# Designing a minibinder against ParE

The starting design is an 87-residue helical minibinder that lays its third and fourth helices across the strands of its target, the plasmid stabilization protein ParE from Planctomycetia.

Target sequence: MSLRALMTPRADADIDAQVMWLARQSTDVASQFFDAVRSTIEEIVTNPESGTTWESDDLMEAVSSVQYRKVHRFPKHLVFYATRPDHIRILRVLHGARNITASMTQDD

Starting binder sequence: MSEEEERSLKELKEIYEKYKEYVEDPEKVLELIDDEDEKEFVSQGLKFLKKVVESPDAAKKAPEYIVLFRALAEFLKEIEAEAEARR

Co-folded model of the target and the binder:
């Protein structure tokens, strides 16, 4: 039995905004980002428990269902998701820095 | 204290001061959120923000977690804007 990833409106808007910003500079980079986000979501669906929780220290991690993972090839972007019994909710796709142009997310 | 620790701690404290009323009374913002997963994201974020700020090693923890608190701050800003638009 396989889980599905369901996108929230906020997550869709996050992705659209970043793709549009990158496309102003390079349509290839924008396409790579979109593919990387999709690939990252596929891995989340396959292994949702491997993400990082809010509390990485010694306390109540078992209570939190919200986790995040870095976007492949774009590690300054994070995918935030919640695990539900029958699906994965993709909540946000956010950049750790406010100025995307300055960050240059293409390096490996 | 390193330069990165100083910058991150300053930003962490700025986020905390801006949203301190929600940290102390989360229901003020949680009642504005319809989605249960989004409520959990915000609720856990506010709890963790308080824990890190009050930690004796906040300066060491700030660089480690500042990206998560930026995500929280962006979400809180959007929630406030949406609530204002509904008035």
């Amino acid at each position: 039995m396989s889980l599905r990833a369901l996108m929230t409106p906020r997550a869709d808007a996050d992705i659209d905004a970043q793709v549009m910003w990158l496309a102003r500079q390079s349509t290839d980079v924008a396409s790579q980002f979109f593919d990387a986000v999709r690939s990252t979501i596929e891995e989340i669906v396959t292994n949702p428990e491997s993400g990082t929780t809010w509390e990485s220290d010694d306390l109540m991690e078992a209570v939190s269902s919200v986790q995040y993972r870095k976007v492949h090839r774009f590690p300054k972007h994070l995918v935030f998701y919640a695990t539900r019994p029958d699906h994965i909710r993709i909540l946000r796709v956010l950049h750790g820095a406010r100025n995307i142009t300055a960050s240059m997310t293409q390096d490996d | 204290m390193s330069e990165e620790e100083e910058r991150s701690l300053k930003e962490l404290k700025e986020i905390y001061e801006k949203y301190k009323e929600y940290v102390e009374d989360p229901e003020k913002v949680l009642e504005l959120i319809d989605d249960e997963d989004e409520k959990e994201f915000v609720s856990q974020g506010l709890k963790f923000l308080k824990k890190v700020v009050e930690s004796p090693d906040a300066a060491k923890k700030a660089p480690e977690y500042i990206v998560l608190f930026r995500a929280l701050a962006e979400f809180l800003k959007e929630i406030e804007a949406e609530a204002e638009a509904r008035r």

At the centre of the interface, the binder's F41 and L68 rest on a nonpolar patch that includes the target's W54 and F80. To one side, the binder's acidic D35, D37, E38, E78 and E82 face the target's R10, R84, R89 and R92. All structures and outcomes here are computed, not measured, and changes in binding reflect how a structure prediction model judges each interface. Every candidate is built on, and compared with, the best design so far, called the baseline.

1. What does E38→D, in helix 3, do to the design? Predicted binding is weaker. The binder's E38 forms a salt bridge with the target's R10, whereas the candidate has no reliably placed complex. Aspartate keeps the charge but is one carbon shorter, so reach may matter here.

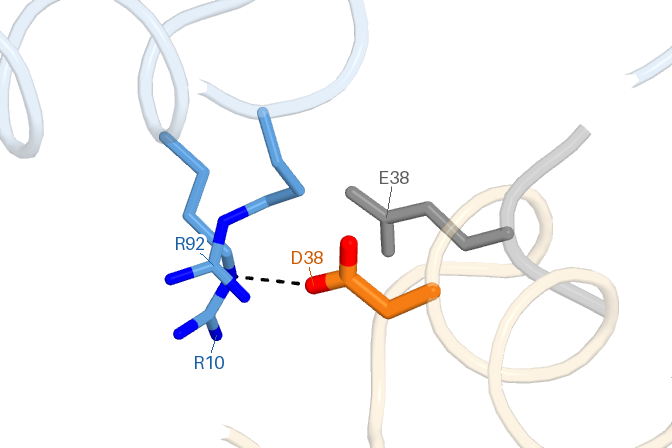
E38→D near the target's R10 and R92, with the old side chain in gray, the new one in orange and target residues in blue. Only one of the repeated predictions is pictured each time, with dashes for its possible hydrogen bonds; the text follows the consensus of the predictions, so the two can differ.

2. How does F41→D in helix 3 fare together with E78→W in helix 4? The candidate ranks far worse. In the baseline, F41 lies against the target's W54, V66 and F80, and E78 pairs with its R10 and R92. The new arrangement is uncertain, but either burying a charge or removing salt bridges could be costly.

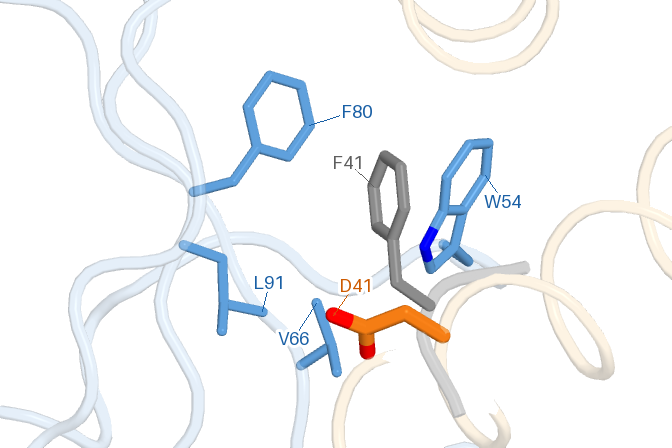
F41→D beside the target's W54, V66 and F80, with the candidate laid onto the baseline's pose.

3. What about D37→Y in helix 3 with V67→N in helix 4? This pair underperforms in silico. D37 forms salt bridges with the target's R84 and R89, and V67 touches its L78. Tyrosine gives up the charge and asparagine makes a nonpolar contact polar, so either could be responsible, though the model offers no dependable structure to check.

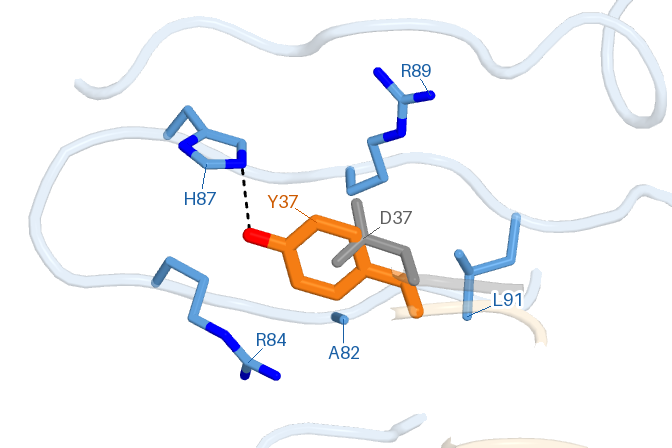
D37→Y among the target's A82, R84, R89 and L91.

4. Where do D37→T and, in helix 4, E82→L leave the design? It comes out behind in the prediction. Both substitutions remove an acid that pairs with arginine, in E82's case the target's R10. The candidate cannot be placed with confidence, but lost charge pairing is a plausible cause and would fit both replacements of D37.

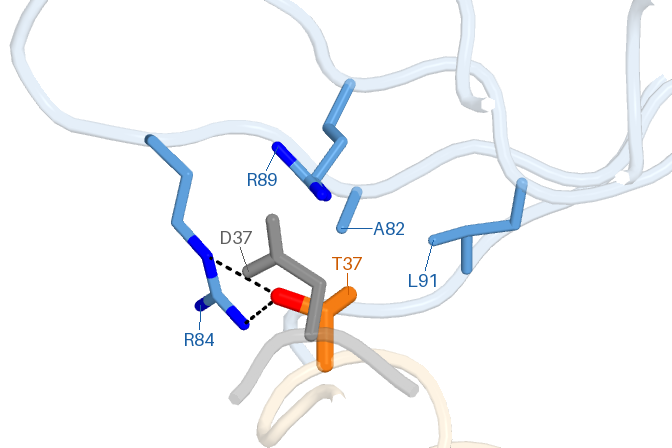
D37→T with the target's A82, R84, R89 and L91.

5. What happens with F41→Y in helix 3 and A71→Y in helix 4? Predicted binding is far weaker. Both original side chains sit against the target's F80. One substitution adds a hydroxyl to a nonpolar patch, and the other puts a large ring where a methyl group fits. Crowding is a reasonable guess, although the resulting complex is too uncertain to show it.

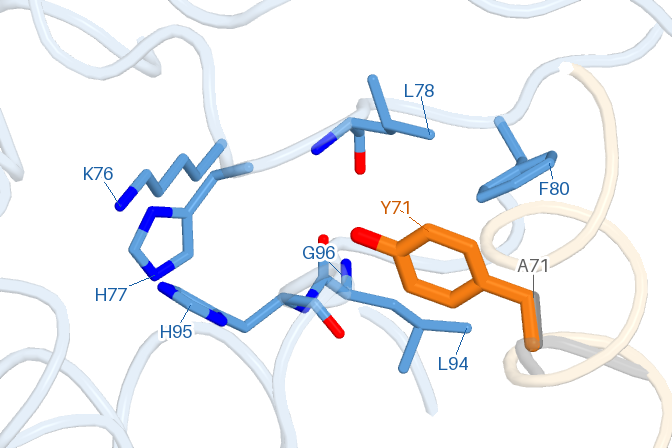
A71→Y near the target's L78, F80 and L94, with the candidate overlaid on the baseline's pose.

6. How do I33→L in a loop and F75→W in helix 4 compare with the baseline? They outperform it in silico, and both are carried forward. Position 33 has no lasting contact with the target before or after. F75 leans on the target's R10 and R92, while W75 lies against F80, R92 and L94, suggesting that the larger ring extends the nonpolar core. The binder also shifts: its F41 gains a backbone hydrogen bond to the target's W54, its V67 moves from target L78 to K76, and its E78 lets go of target R10. Neither substitution is tested alone.

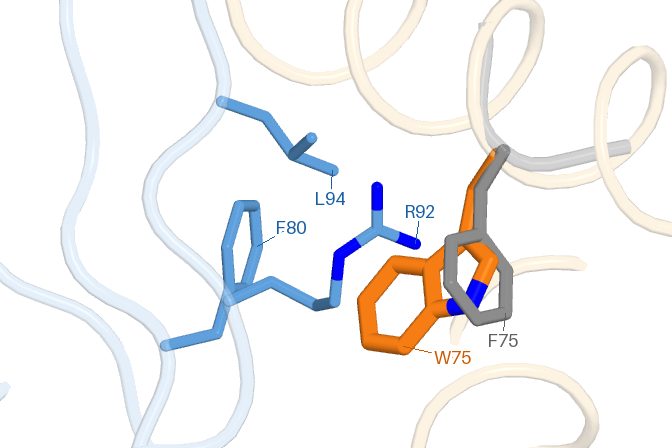
F75→W against the target's F80, R92 and L94, with the old binder laid onto the new pose.

7. What follows from E38→W in helix 3 plus R70→T in helix 4? The candidate falls far behind in the prediction. In the baseline, E38 pairs with the target's R10, while R70 hydrogen-bonds to the backbone of target G96 and lies against R98. No trustworthy arrangement emerges. Disturbing E38 may hurt as it does in the first candidate, but threonine's share is unknown.

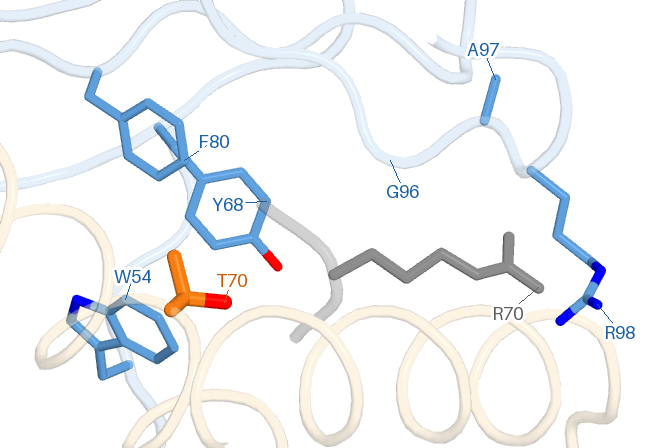
R70→T near the target's G96, A97 and R98, with the candidate set onto the baseline's pose.

8. And F41→M on its own? Predicted binding is far stronger, making this the new baseline. Methionine keeps the backbone hydrogen bond to the target's W54 and the contacts with its W54, V66 and F80, and now reaches Q67 too. Nearby, the binder's Q44 gains a hydrogen bond to target S64. A flexible nonpolar chain probably follows this surface more closely than a rigid ring can.

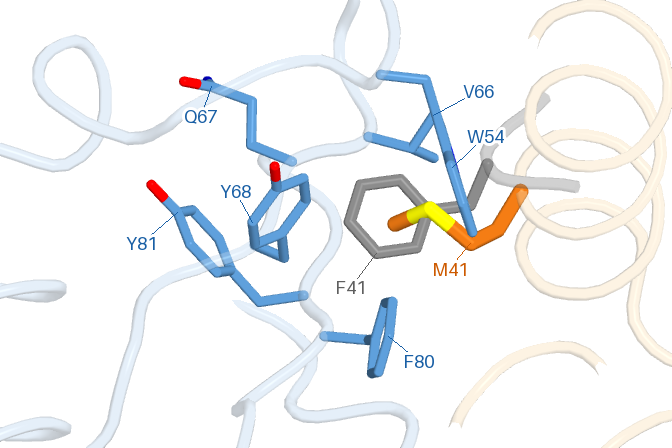
F41→M among the target's W54, V66, Q67 and F80.

9. What is the effect of M41→L combined with A71→T? The result ranks worse. Leucine keeps the backbone hydrogen bond but no longer nestles against the target's W54 or Q67, while threonine touches target L94 as well as F80. The binder's L68 also loses target F80, its F69 loses W54, and its E11 loses a salt bridge to R98. The branched side chains may fit the core less snugly, though their effects cannot be separated.

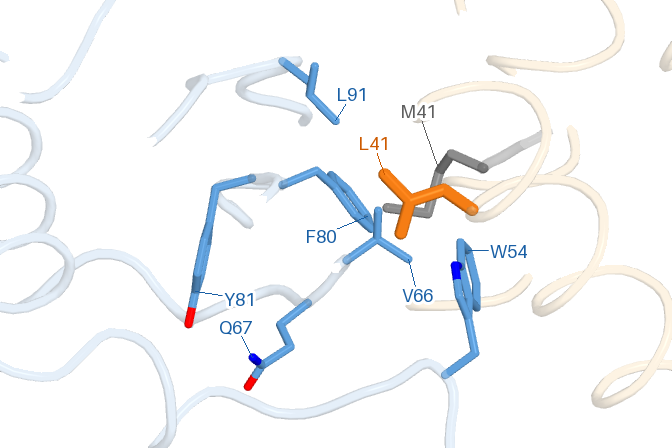
M41→L with the target's W54, V66, Q67 and F80.

10. How does the design respond to Q44→M in helix 3 and R70→G in helix 4? It comes out ahead in the prediction, and both substitutions join the baseline. M44 stays on the target's W54 and trades the hydrogen bond with S64 for simple packing. G70 only grazes target G96, giving up a hydrogen bond but also removing a positive charge beside target R98. The binder's V67 regains target L78, while M41 loses its backbone hydrogen bond. Better nonpolar packing, less repulsion or both could explain the gain.

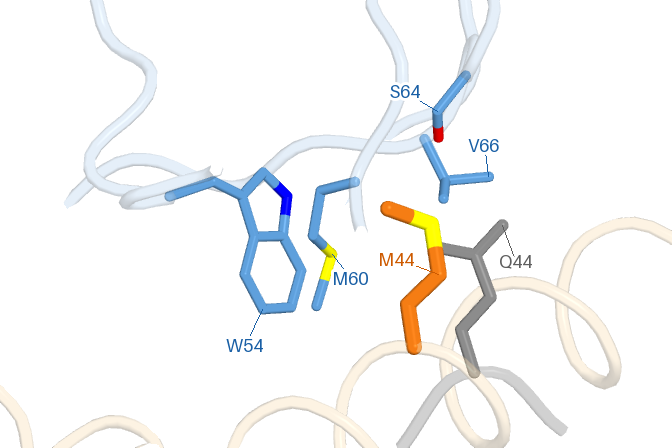
Q44→M beside the target's W54, M60, S64 and V66.

11. What comes of E11→T in helix 1 with M41→W? The candidate underperforms by a wide margin in silico. T11 touches the target's I100 in place of E11's salt bridge with R98. W41 still meets target W54, V66 and F80 but loses Q67, and the binder's E78 loses its pairing with target R10, which is present again in the baseline. Tryptophan may be too bulky here, though it is not the only substitution.

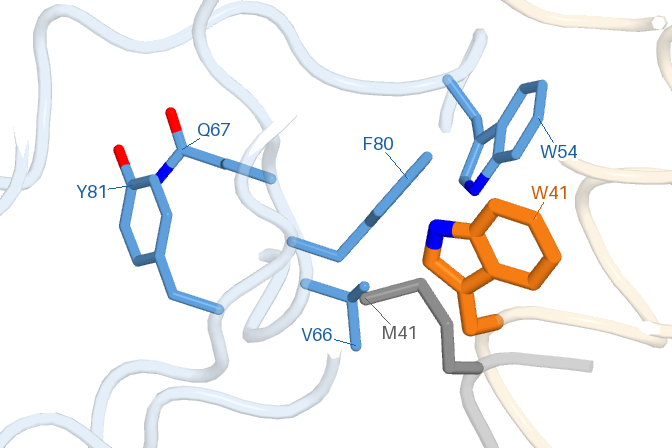
M41→W among the target's W54, V66, Q67 and F80.

12. What does E78→P do in helix 4? It weakens predicted binding. E78 forms salt bridges with the target's R10 and R92, despite lying near the like-charged D14, whereas proline makes no persistent contact. The binder shifts, and its E82 also parts from R10. Both the missing charge and proline's tendency to distort helices could contribute.

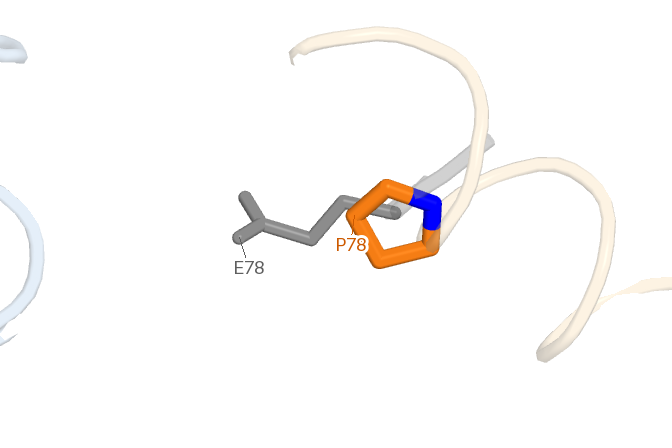
E78→P, with the old binder laid onto the new pose and no target residue close enough to draw.

13. How does K18→E in helix 1 turn out? It ranks about the same, so the baseline stays. K18 has no regular partner on the target, while E18 forms a salt bridge with its R98. The binder's E11 loses its own bridge to that arginine, so one pairing seems simply to replace another.

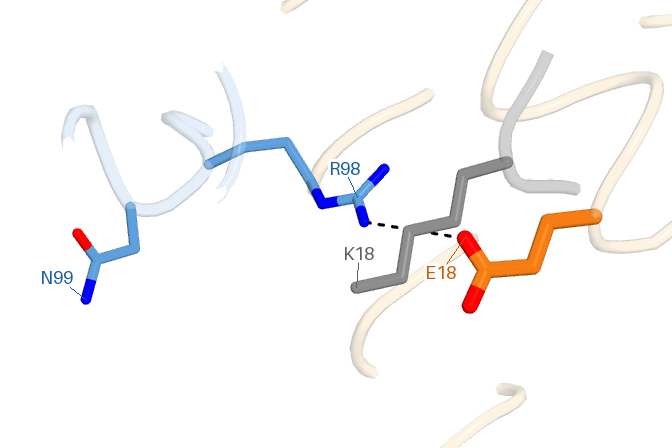
K18→E near the target's R98 and N99.

14. What if helix 4 takes both E64→K and V67→Y? Predicted binding is essentially unchanged, and neither is kept. Position 64 only brushes the target with either charge. Y67 stays on the target's K76 but exchanges L78 for G96 and A97, and the binder's A71 picks up target L94. These gains and losses may roughly cancel.

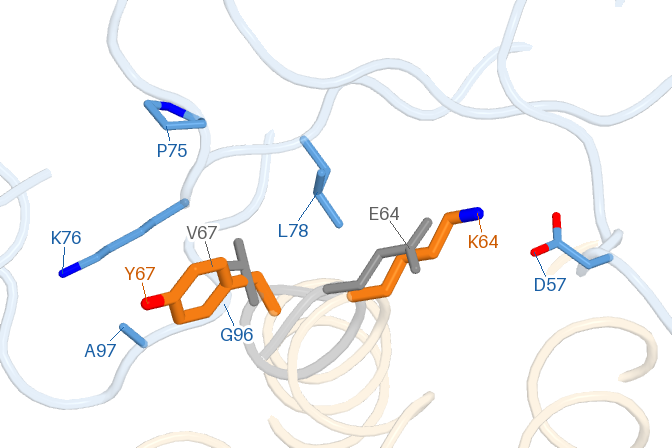
V67→Y and E64→K with the target's D57, K76, L78, G96 and A97.

15. Where does M41→E land? It lands far behind the baseline in the prediction. Methionine fits among the target's W54, V66, Q67 and F80, and with glutamate the model finds no convincing way to seat the binder. The side chains are similar in length, which points to the cost of burying a charge in this largely nonpolar site.

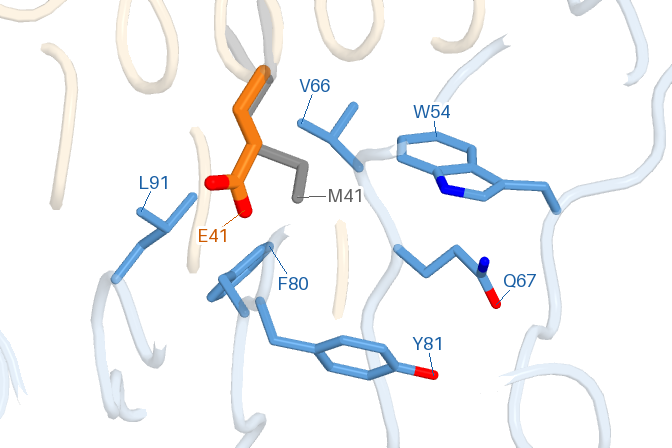
M41→E near the target's W54, V66, Q67 and F80, with the candidate overlaid on the baseline's pose.

16. What about R87→Q, at the binder's C-terminus? The candidate draws level in silico and is not carried forward. Neither side chain holds a contact with the target. The binder's E11 loses its salt bridge with target R98 at no evident cost, which suggests that this pairing matters little.

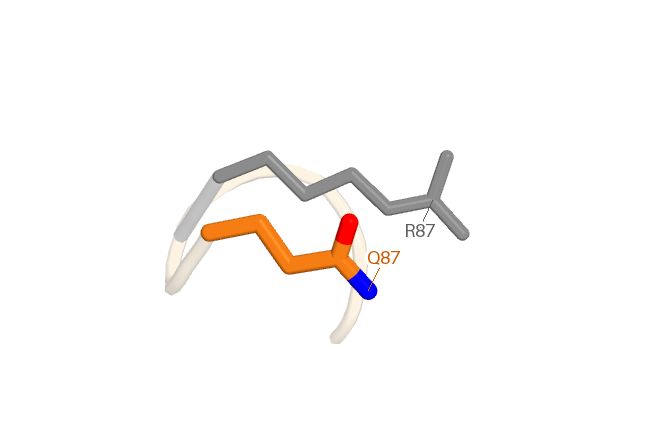
R87→Q, with no target residue near enough to be shown.

17. How do V67→W and W75→E, both in helix 4, fare? They rank worse. W67 keeps the target's K76 but leaves L78 for G96 and R98. E75 forms salt bridges with target R10 and R92 while giving up tryptophan's packing against F80, R92 and L94, and the binder's M41 trades target Q67 for R92. New charge pairs may not repay lost nonpolar contact, although W67 could share the blame.

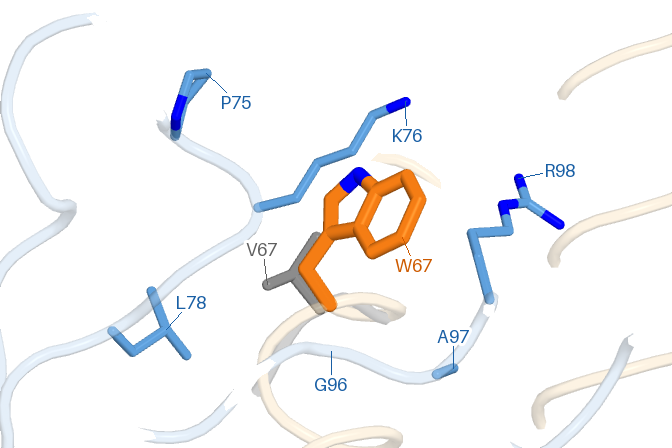
V67→W beside the target's K76, L78, G96 and R98.

18. What does E82→D change in helix 4? Predicted binding holds about steady, and the baseline keeps E82. Either acid forms a salt bridge with the target's R10. The same shortening carries a cost at binder position 38, so the need for reach seems to depend on where the acid sits.

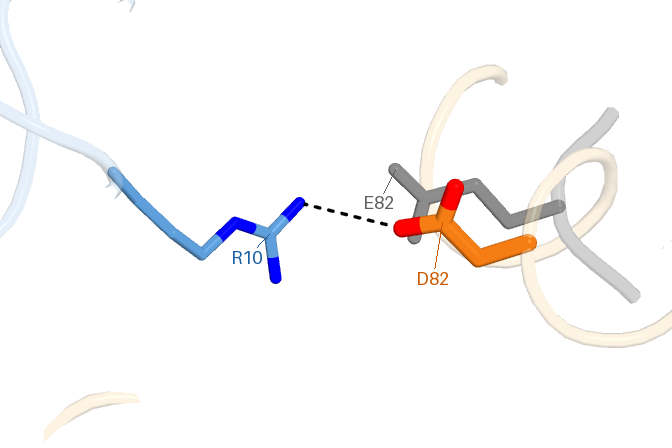
E82→D with the target's R10.

The best design overall is candidate 10, which carries I33→L, F41→M, Q44→M, R70→G and F75→W. It ranks far better than the starting design, and its interface is predicted with confidence.

Final binder sequence: MSEEEERSLKELKEIYEKYKEYVEDPEKVLELLDDEDEKEMVSMGLKFLKKVVESPDAAKKAPEYIVLFGALAEWLKEIEAEAEARR

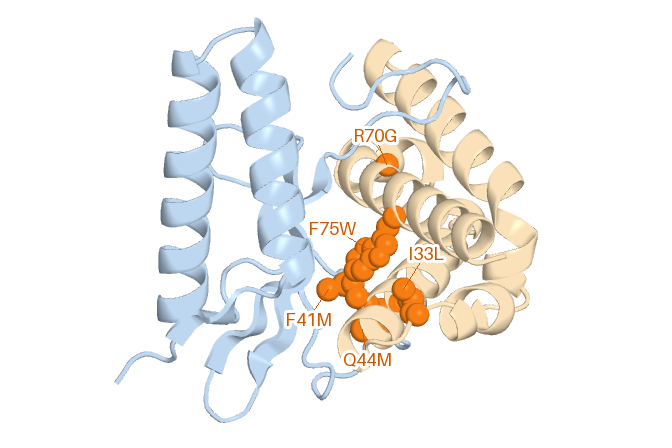
The whole final complex, with the target in pale blue, the binder in pale orange and the side chains that differ from the start as orange spheres.

Against this target, the predictions favor a closely fitted nonpolar core bordered by acids. The clearest preference is for methionine at binder position 41, over the target's W54, V66, Q67 and F80. Around it, the binder's M44, F48 and L68 cover target W54, a small A71 sits against F80, and W75 spans F80, R92 and L94. The support for M44 and W75 comes from paired substitutions, as does the case for removing the positive charge at binder position 70.

At the border, the predictions favor keeping the binder's D37 opposite target R84 and R89, its E38 at full length opposite R10, and its E78 between R10 and R92. Either acid serves at binder position 82, and the substitutions tried at 18 and 87 make little difference. The predictions argue against an acid at binder position 41, a shorter acid at 38 and proline at 78. Less certainly, because the evidence comes from pairs, they also disfavor leucine, tyrosine or tryptophan at 41, larger side chains at 71, an uncharged residue at 37 and an acid in place of W75.